# A nanobody against a YlmC/YmxH family sporulation protein

The surface covered by this nanobody combines a short helical stretch, neighboring strands and nearby loops, and offers a mix of hydrophobic and charged side chains. It belongs to a YlmC/YmxH family sporulation protein from Clostridia, and the sequence shown may be just one domain. All structures and outcomes here are computational predictions, and no effect on binding is measured.

Target sequence: MEDEVLYSLNAIRNMEVIDISTGSKIGYVKDFKVDINTKKIVSIFLPSPVKSWFNKTDDIELAWDKIVKIGVDVLIVDASSIIEEFKENNV

Starting nanobody: QVQLVESGGGSVQAGGSLRLSCAASGSISPMDPMGWYRQAPGKQRELVAAIAVIGLSDYADFVKGRFTISRDNAKNTVYLQMNSLKPEDTAVYYCKAALFIPGRPGEEYDYWGQGTQVTVSS

Computed backbone of the complex, before any changes:
């Protein structure tokens, strides 16, 4: 049943992104990266909160295989590598 | 509801250092971005530094190399270490937090502290 659910890219765009390890919101889906040779989505982009405050456009890239679940209104991801880097710099 | 309380302001001679703190209470997540703005009399409020779990930190050009922002996630407290202070750094410094609005992706609530005065004499 769930294996035949189809979403448009627009339906996923602007979903809230929740990190599974912390249960916290980390942003929203801003854009997608597509490999033009395979015609497959390879990653999503989220806005960097810090960069957007400075009116910069450097987005955070998260590989498609880090998506744990695509829900109705939220995208559950594994962002542990990004969060682990932040914890190391916050001491 | 979120409350932000700044502390650590004061008076210092040029070349000196101060460390500002901003303690956040209420429904703020360590993942929500926080930052510092400043406003001198008769001037517009300007962004100084910001930090988030994602995207780390960034600074306005006029403070790069002199100021360092950091965050204690366990206490939801953000610090601004200000070194090599100059008279032009004199301003009221405000803490800001931005929280995602539930059910409204890409939108956020902005919360501001009351401000703390930093005065740098020559």
């Amino acid at each position: 049943m769930e294996d035949e659910v189809l979403y448009s890219l627009n339906a996923i765009r602007n979903m809230e992104v929740i990190d599974i390890s912390t249960g916290s919101k980390i942003g929203y889906v801003k854009d997608f990266k597509v490999d033009i040779n395979t015609k497959k989505i390879v990653s999503i982009f989220l806005p960097s909160p810090v960069k957007s405050w400075f009116n910069k456009t450097d987005d955070i890239e998260l590989a498609w295989d880090k998506i744990v679940k695509i829900g109705v209104d939220v995208l559950i991801v594994d962002a542990s590598s990004i969060i682990e880097e932040f914890k190391e710099n916050n001491v | 509801q979120v409350q932000l309380v700044e502390s650590g302001g004061g008076s210092v001679q040029a070349g000196g250092s101060l460390r500002l703190s901003c303690a956040a209470s209420g429904s703020i997540s360590p993942m929500d971005p926080m930052g510092w703005y400043r406003q001198a009399p008769g001037k517009q409020r300007e962004l100084v530094a910001a930090i988030a779990v994602i995207g780390l930190s960034d600074y306005a050009d006029f403070v790069k190399g002199r100021f360092t922002i950091s965050r204690d996630n366990a206490k939801n407290t953000v610090y601004l270490q200000m070194n090599s202070l100059k008279p032009e750094d004199t301003a009221v410094y405000y803490c800001k937090a931005a929280l995602f609005i539930p059910g409204r992706p890409g939108e956020e609530y902005d919360y501001w502290g009351q401000g703390t005065q930093v005065t740098v004499s020559s």

Numbering runs sequentially along each chain and follows no antibody scheme. Substitutions are always in the binder, and each mutant is compared with the template, the best design up to that point.

1. What happens when CDR2 takes I54M, G55P and S57L? The mutant scores below the template, and the calculation cannot place it confidently. Binder Ile54 originally lies against target Ile26, Pro49, Ile60 and Ile82, while binder Gly55 and Ser57 only graze the surface. A flexible methionine may fill that hydrophobic patch less well, or proline may distort the loop, but the effects cannot be separated.

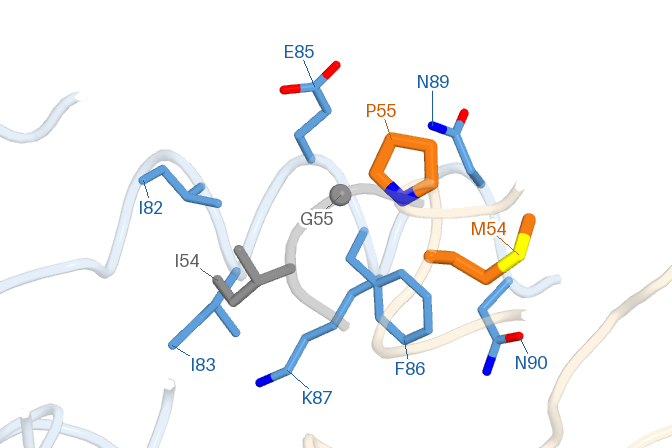
I54M and G55P are laid onto the template's pose near target Ile82, Ile83 and Phe86, with old side chains gray, new ones orange and target residues blue. Dashes in these pictures mark polar contacts in a single prediction; some don't hold up in repeat predictions, and the text doesn't count them.

2. How does the binder fare with P33L in CDR1 and K96R and G103L in CDR3? The calculation favors this mutant, which becomes the template. Leu33 keeps proline's contacts with target Pro49 and Trp53 and adds Val50, plausibly covering the hydrophobic helix more fully. Arg96 rests on target Trp53 as lysine did, and Leu103 trades a backbone hydrogen bond to target Glu16 for packing against Arg13 and Asn14. Elsewhere, binder Phe100 reaches target Pro49, and binder Glu108 forms a hydrogen bond to target Trp53 as binder Ala98 loses its packing there.

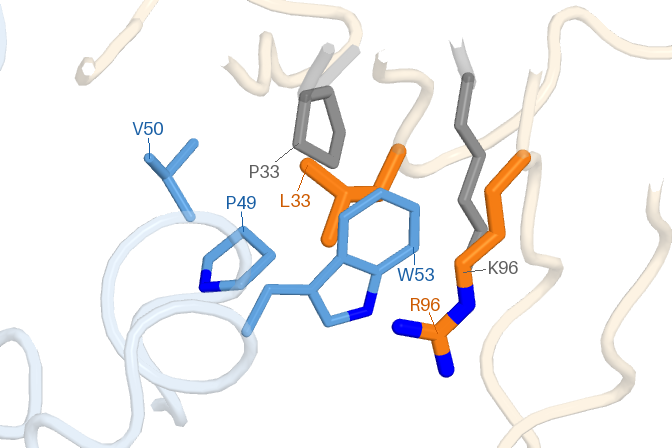
P33L and K96R are shown with target Pro49, Val50 and Trp53.

3. What follows from D58N in CDR2 with F100V in CDR3? This pair scores far below the template and yields no reliable pose. Binder Asp58 forms salt bridges with target Lys51 and Lys56, which neutral asparagine cannot do. Binder Phe100 lies against target Tyr28 and Pro49, and valine has a shorter reach. Either loss could matter.

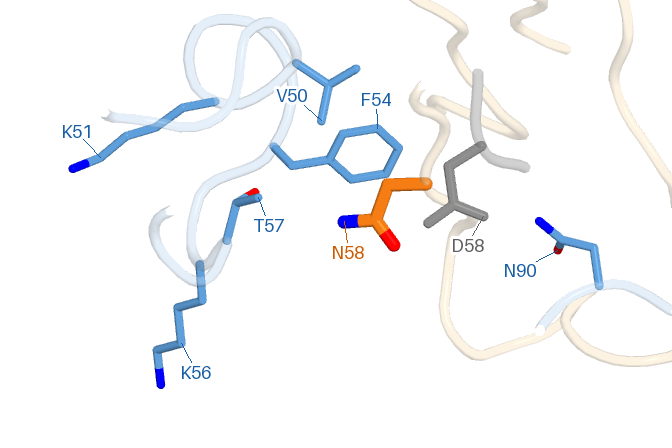
D58N is shown near target Lys51, Phe54 and Lys56.

4. Suppose A52S in CDR2 accompanies the reversions R96K and L103G? The mutant scores about level with the template, which is kept. Ser52 only brushes target Val50, much as alanine did, and Lys96 still meets target Trp53. Gly103 has no lasting contact, and binder Tyr37 loses its packing on target Trp53. Since undoing both CDR3 substitutions costs little here, Leu33 probably supplies much of the earlier gain, although A52S clouds the comparison.

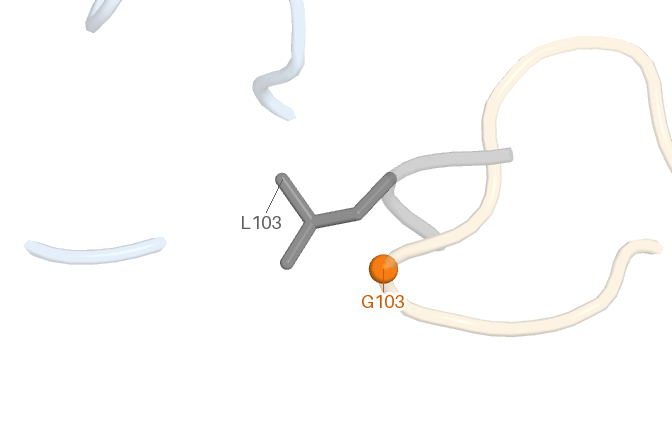
L103G is shown with the old binder laid onto the new pose and no target residue close enough to draw.

5. What do G35L in CDR1 and D58E and Y59S in CDR2 do together? They are disfavored by the calculation. Glu58 keeps the salt bridge to target Lys56 but only packs against Lys51, while Ser59 stays at the fringe. Leu35 now presses on target Trp53, the pose shifts, and binder Leu33 loses target Pro49 and Val50. Extra bulk at 35 or the longer acid at 58 may push the binder out of register.

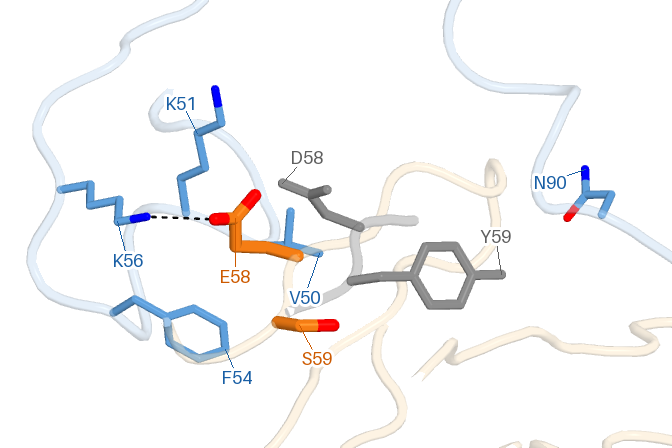
D58E and Y59S are shown with target Val50, Lys51, Phe54 and Lys56.

6. What about L33Y with Y59P? The result falls far below the template, with no dependable placement. Binder Leu33 fits against target Pro49, Val50 and Trp53, where a tyrosine ring may be too large. Binder Tyr59 hardly meets the target, but proline there could disturb the nanobody's own strand next to Asp58.

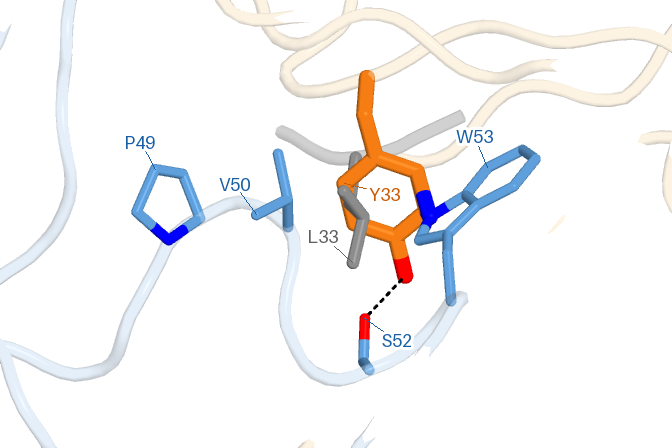
L33Y is shown near target Pro49, Val50 and Trp53.

7. How does D32F in CDR1 combine with L56V and S57P in CDR2? The calculation strongly disfavors the combination and finds no convincing pose. Phenylalanine cannot keep the salt bridge from binder Asp32 to target Lys25, and valine shortens the side chain that reaches target Ile83 and Phe86. Proline also restricts the backbone at binder position 57, so the cause remains open.

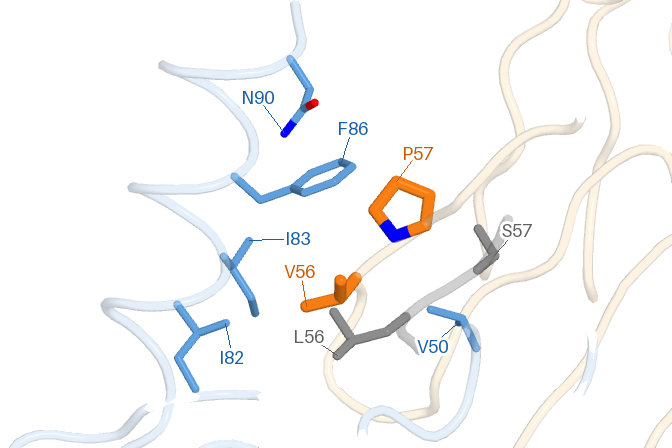
L56V and S57P are shown near target Val50, Ile83 and Phe86.

8. And if CDR3 carries R96K, F100R and L103G? This mutant scores below the template. Lys96 stays on target Trp53, and Gly103 just skims target Asn14. Arg100 lies along target Gly27 and Tyr28 but lacks phenylalanine's contact with Pro49. The same reversions are roughly neutral in mutant 4, so the likely cost is replacing a hydrophobic residue at binder position 100 with a charged one.

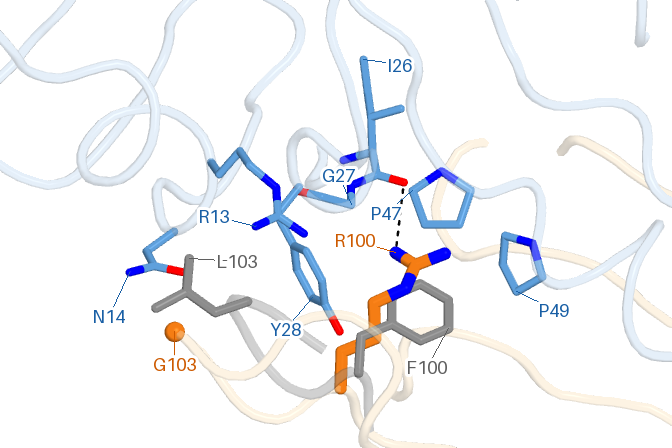
F100R and L103G are shown with target Asn14, Gly27, Tyr28 and Pro49.

9. Where do D58E, R96H and A97K leave the design? They leave it far below the template, without a trustworthy pose. Glutamate keeps the charge facing target Lys51 and Lys56 but changes its reach, and histidine shortens the binder side chain lying on target Trp53. Binder Ala97 has almost no target contact, so lysine there might instead upset the base of CDR3.

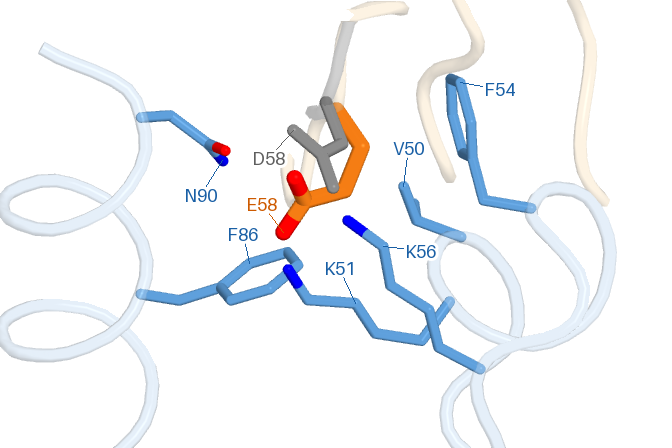
D58E is laid onto the template's pose near target Lys51, Phe54 and Lys56.

10. What is the effect of L33G, S57T and R96K? The mutant is heavily disfavored, and its position on the target is uncertain. Glycine removes the side chain that covers target Pro49, Val50 and Trp53. Lys96 is tolerated in mutant 4 and binder Ser57 is peripheral, so suspicion falls mainly on L33G, though threonine is not cleared.

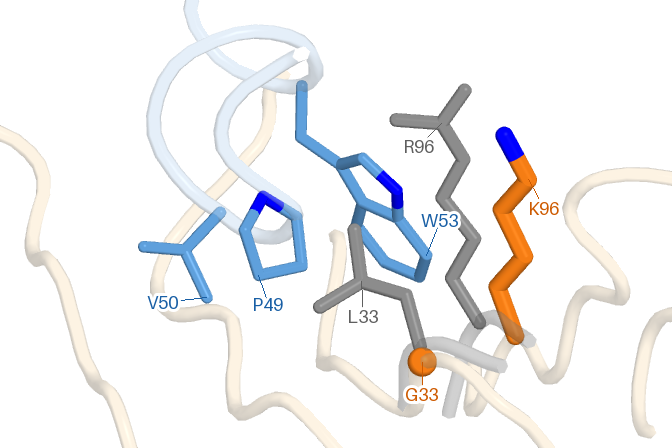
L33G and R96K are shown near target Pro49, Val50 and Trp53.

11. What comes of A52F and G55Q in CDR2 with F100L in CDR3? The mutant scores above the template and replaces it. Where binder Ala52 scarcely reached the target, Phe52 packs against target Ile26, Pro49 and Ile60, apparently filling hydrophobic space between helix and strands. Gln55 gains target Ile83, and binder Ile54 picks up target Ala79. Leu100 keeps target Pro49 but gives up Tyr28. The new ring is an attractive explanation, but it is not tested alone.

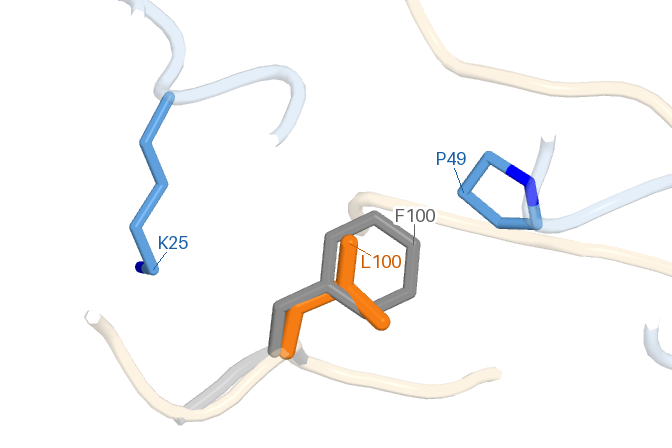
F100L is shown near target Lys25 and Pro49, with the old binder laid onto the new pose.

12. How do L56P and Y59F in CDR2 compare? They score far below the template. Binder Leu56 spans target Ile60, Ile82 and Phe86, whereas proline retains only Phe86. Binder Phe52 also loses target Ile60, and binder Ile54 loses target Ala79. Phe59 grazes target Phe54 just as tyrosine does, so the likelier cause is proline loosening the packing across CDR2.

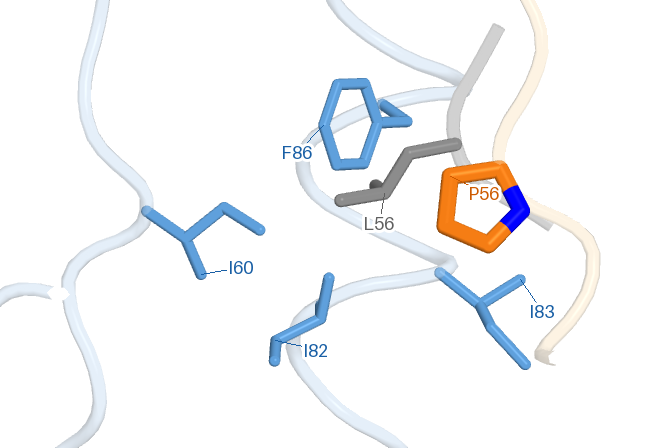
L56P is shown with target Ile60, Ile82, Ile83 and Phe86.

13. What if S57I in CDR2 joins A98Y and P105W in CDR3? The calculation strongly disfavors this mutant and settles on no clear pose. Binder Ser57 and Ala98 sit at the edges of target Val50 and Trp53, respectively, and binder Pro105 rests on target Tyr28. Every replacement is larger, so crowding is plausible, as is a change in the shape of CDR3.

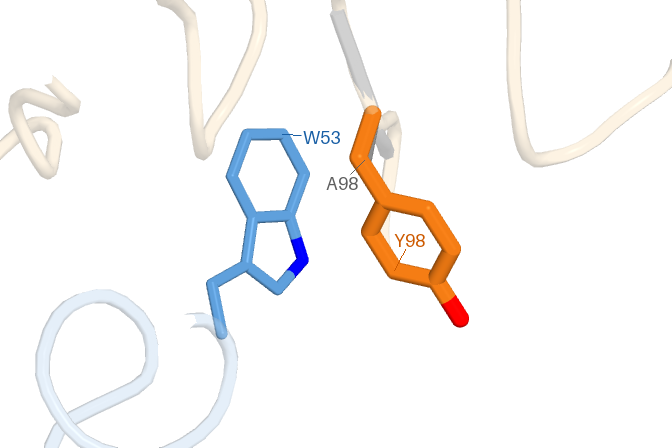
A98Y is laid onto the template's pose beside target Trp53.

14. What is the outcome of G35A, F52L and L56Y? The score drops far below the template's, and no pose is credible. Leucine removes the binder ring that meets target Ile26, Pro49 and Ile60, while tyrosine brings bulk and a hydroxyl toward target Ile60, Ile82 and Phe86. Alanine adds a methyl near target Trp53. Any of these could spoil a close fit.

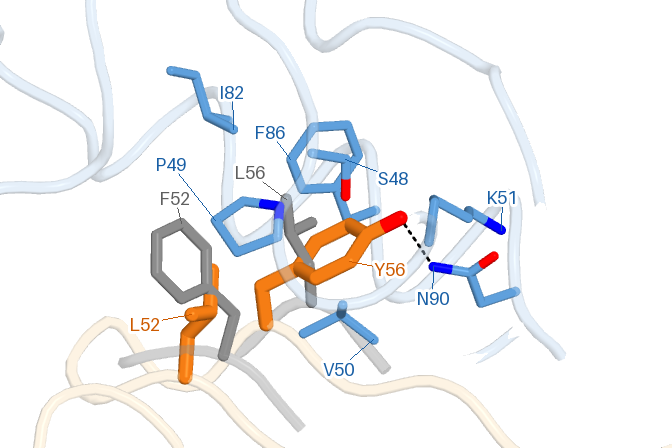
L56Y and F52L are shown near target Pro49, Val50, Ile82 and Phe86.

15. What do we find with L33S and I54L? This mutant is disfavored. Ser33 forms a hydrogen bond to target Trp53 but gives up Pro49 and Val50, and Leu54 exchanges target Ala79 for Thr22. The pose shifts, bringing binder Met31 onto the target strand from Lys25 to Gly27 while binder Phe52 loses target Ile26 and Ile60. The new contacts seem a poor return for the lost hydrophobic packing.

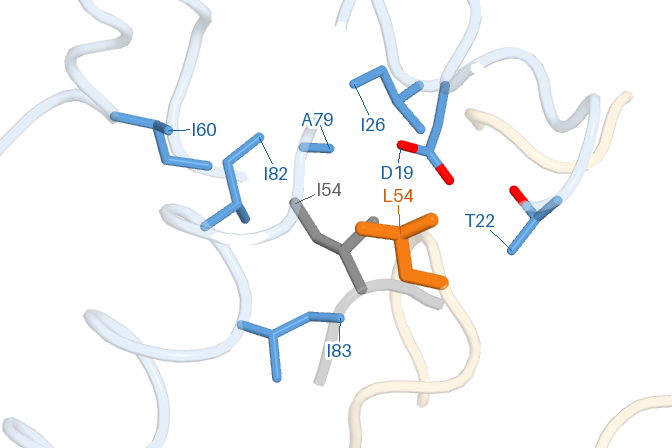
I54L is shown with target Asp19, Thr22, Ile26, Ala79 and Ile83.

16. How does the design respond to Y59E in CDR2 and Y109E in CDR3? The pair is favored by the calculation and is carried forward in a new template. Binder position 59 only skims target Phe54 before and after, and position 109 has no stable contact in either form. Binder Ile54 and Gln55 even lose target Ile83. The contacts do not explain the gain, though added negative charge might suit the target's nearby lysines.

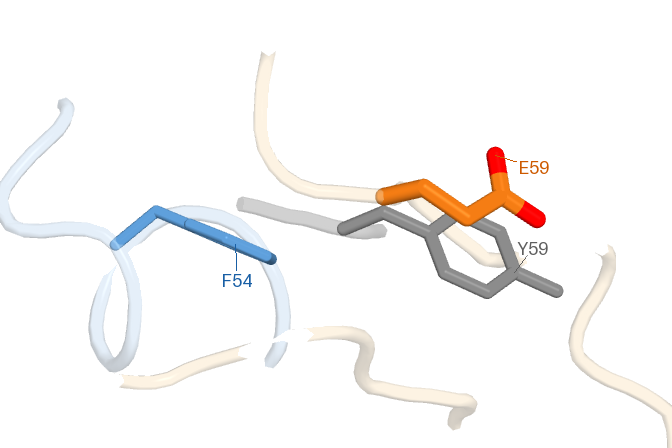
Y59E is shown beside target Phe54.

17. What happens with G35R, D58K and L103A? The mutant lands far below the template and cannot be placed reliably. Lys58 would face target Lys51 and Lys56 with a like charge, making repulsion a natural suspect. Arginine also adds bulk near target Trp53, and alanine trims the binder side chain now lying on target Tyr28.

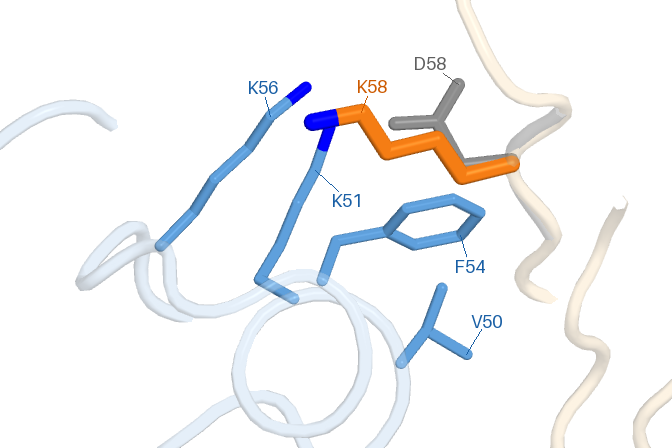
D58K is laid onto the template's pose near target Lys51, Phe54 and Lys56.

18. How do G35F, F52L and E59M fare? They are strongly disfavored, leaving the pose unresolved. A ring at binder position 35 could crowd target Trp53, Leu52 may underfill the space by target Ile26, Pro49 and Ile60, and Met59 removes a negative charge. As in mutant 14, the substitutions at 35 and 52 come together, so their costs cannot be told apart.

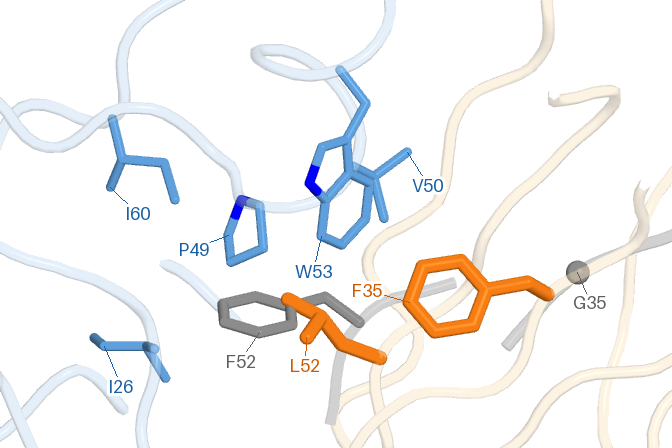
F52L and G35F are shown near target Ile26, Pro49, Trp53 and Ile60.

19. What results from L33Q with I54P? This mutant scores far below the template, with no well-defined pose. Glutamine puts a polar amide against target Pro49, Val50 and Trp53. Proline replaces the binder isoleucine that meets target Asp19, Ile26 and Ala79, and may also bend CDR2. Both hydrophobic contact sites are probably compromised.

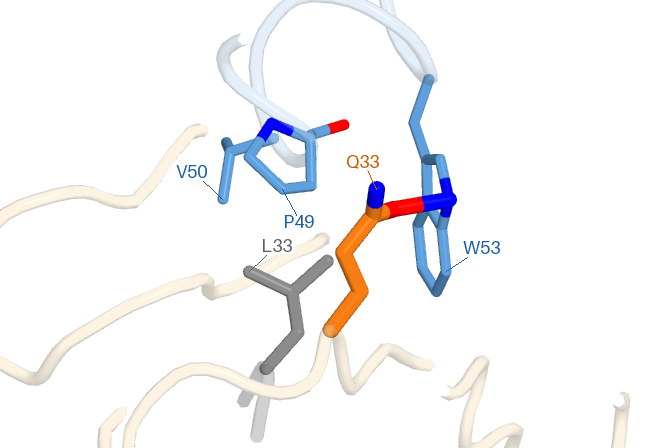
L33Q is shown near target Pro49, Val50 and Trp53.

The best design overall is mutant 16, which carries P33L, A52F, G55Q, Y59E, K96R, F100L, G103L and Y109E. It scores far above the starting nanobody, and its predicted interface is moderately confident.

Final nanobody: QVQLVESGGGSVQAGGSLRLSCAASGSISPMDLMGWYRQAPGKQRELVAAIFVIQLSDEADFVKGRFTISRDNAKNTVYLQMNSLKPEDTAVYYCRAALLIPLRPGEEEDYWGQGTQVTVSS

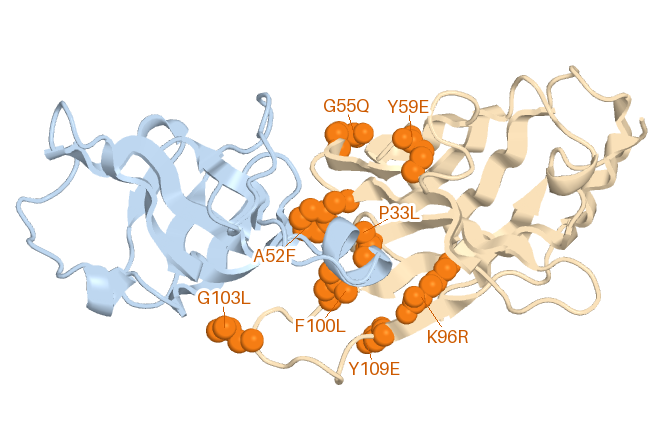
The whole final complex is shown with the target pale blue, the binder pale orange and the side chains that differ from the start as orange spheres.

What does this target want from a binder? The predictions favor hydrophobic cover for its helix. Binder Leu33 lies across target Pro49, Val50 and Trp53, and binder Tyr37, Leu47, Ala50 and Arg96 also surround that tryptophan, with lysine apparently acceptable at 96. Binder position 100 suits leucine or phenylalanine against target Pro49. Toward the strands, the favored arrangement is an aromatic binder Phe52 on target Ile26, Pro49 and Ile60, supported by aliphatic binder Ile54 and Leu56. Target Lys51 and Lys56 are best met by a short acid, binder Asp58. Glutamates at binder positions 59 and 109 are favored as a pair, for reasons that remain unclear.

The predictions argue against tiny, polar or aromatic replacements for binder Leu33, arginine at 100, any side chain at 35, prolines in CDR2, and lengthening, neutralizing or reversing the acid at 58. These substitutions all appear in combinations, so each warning is an inference from the pattern across mutants.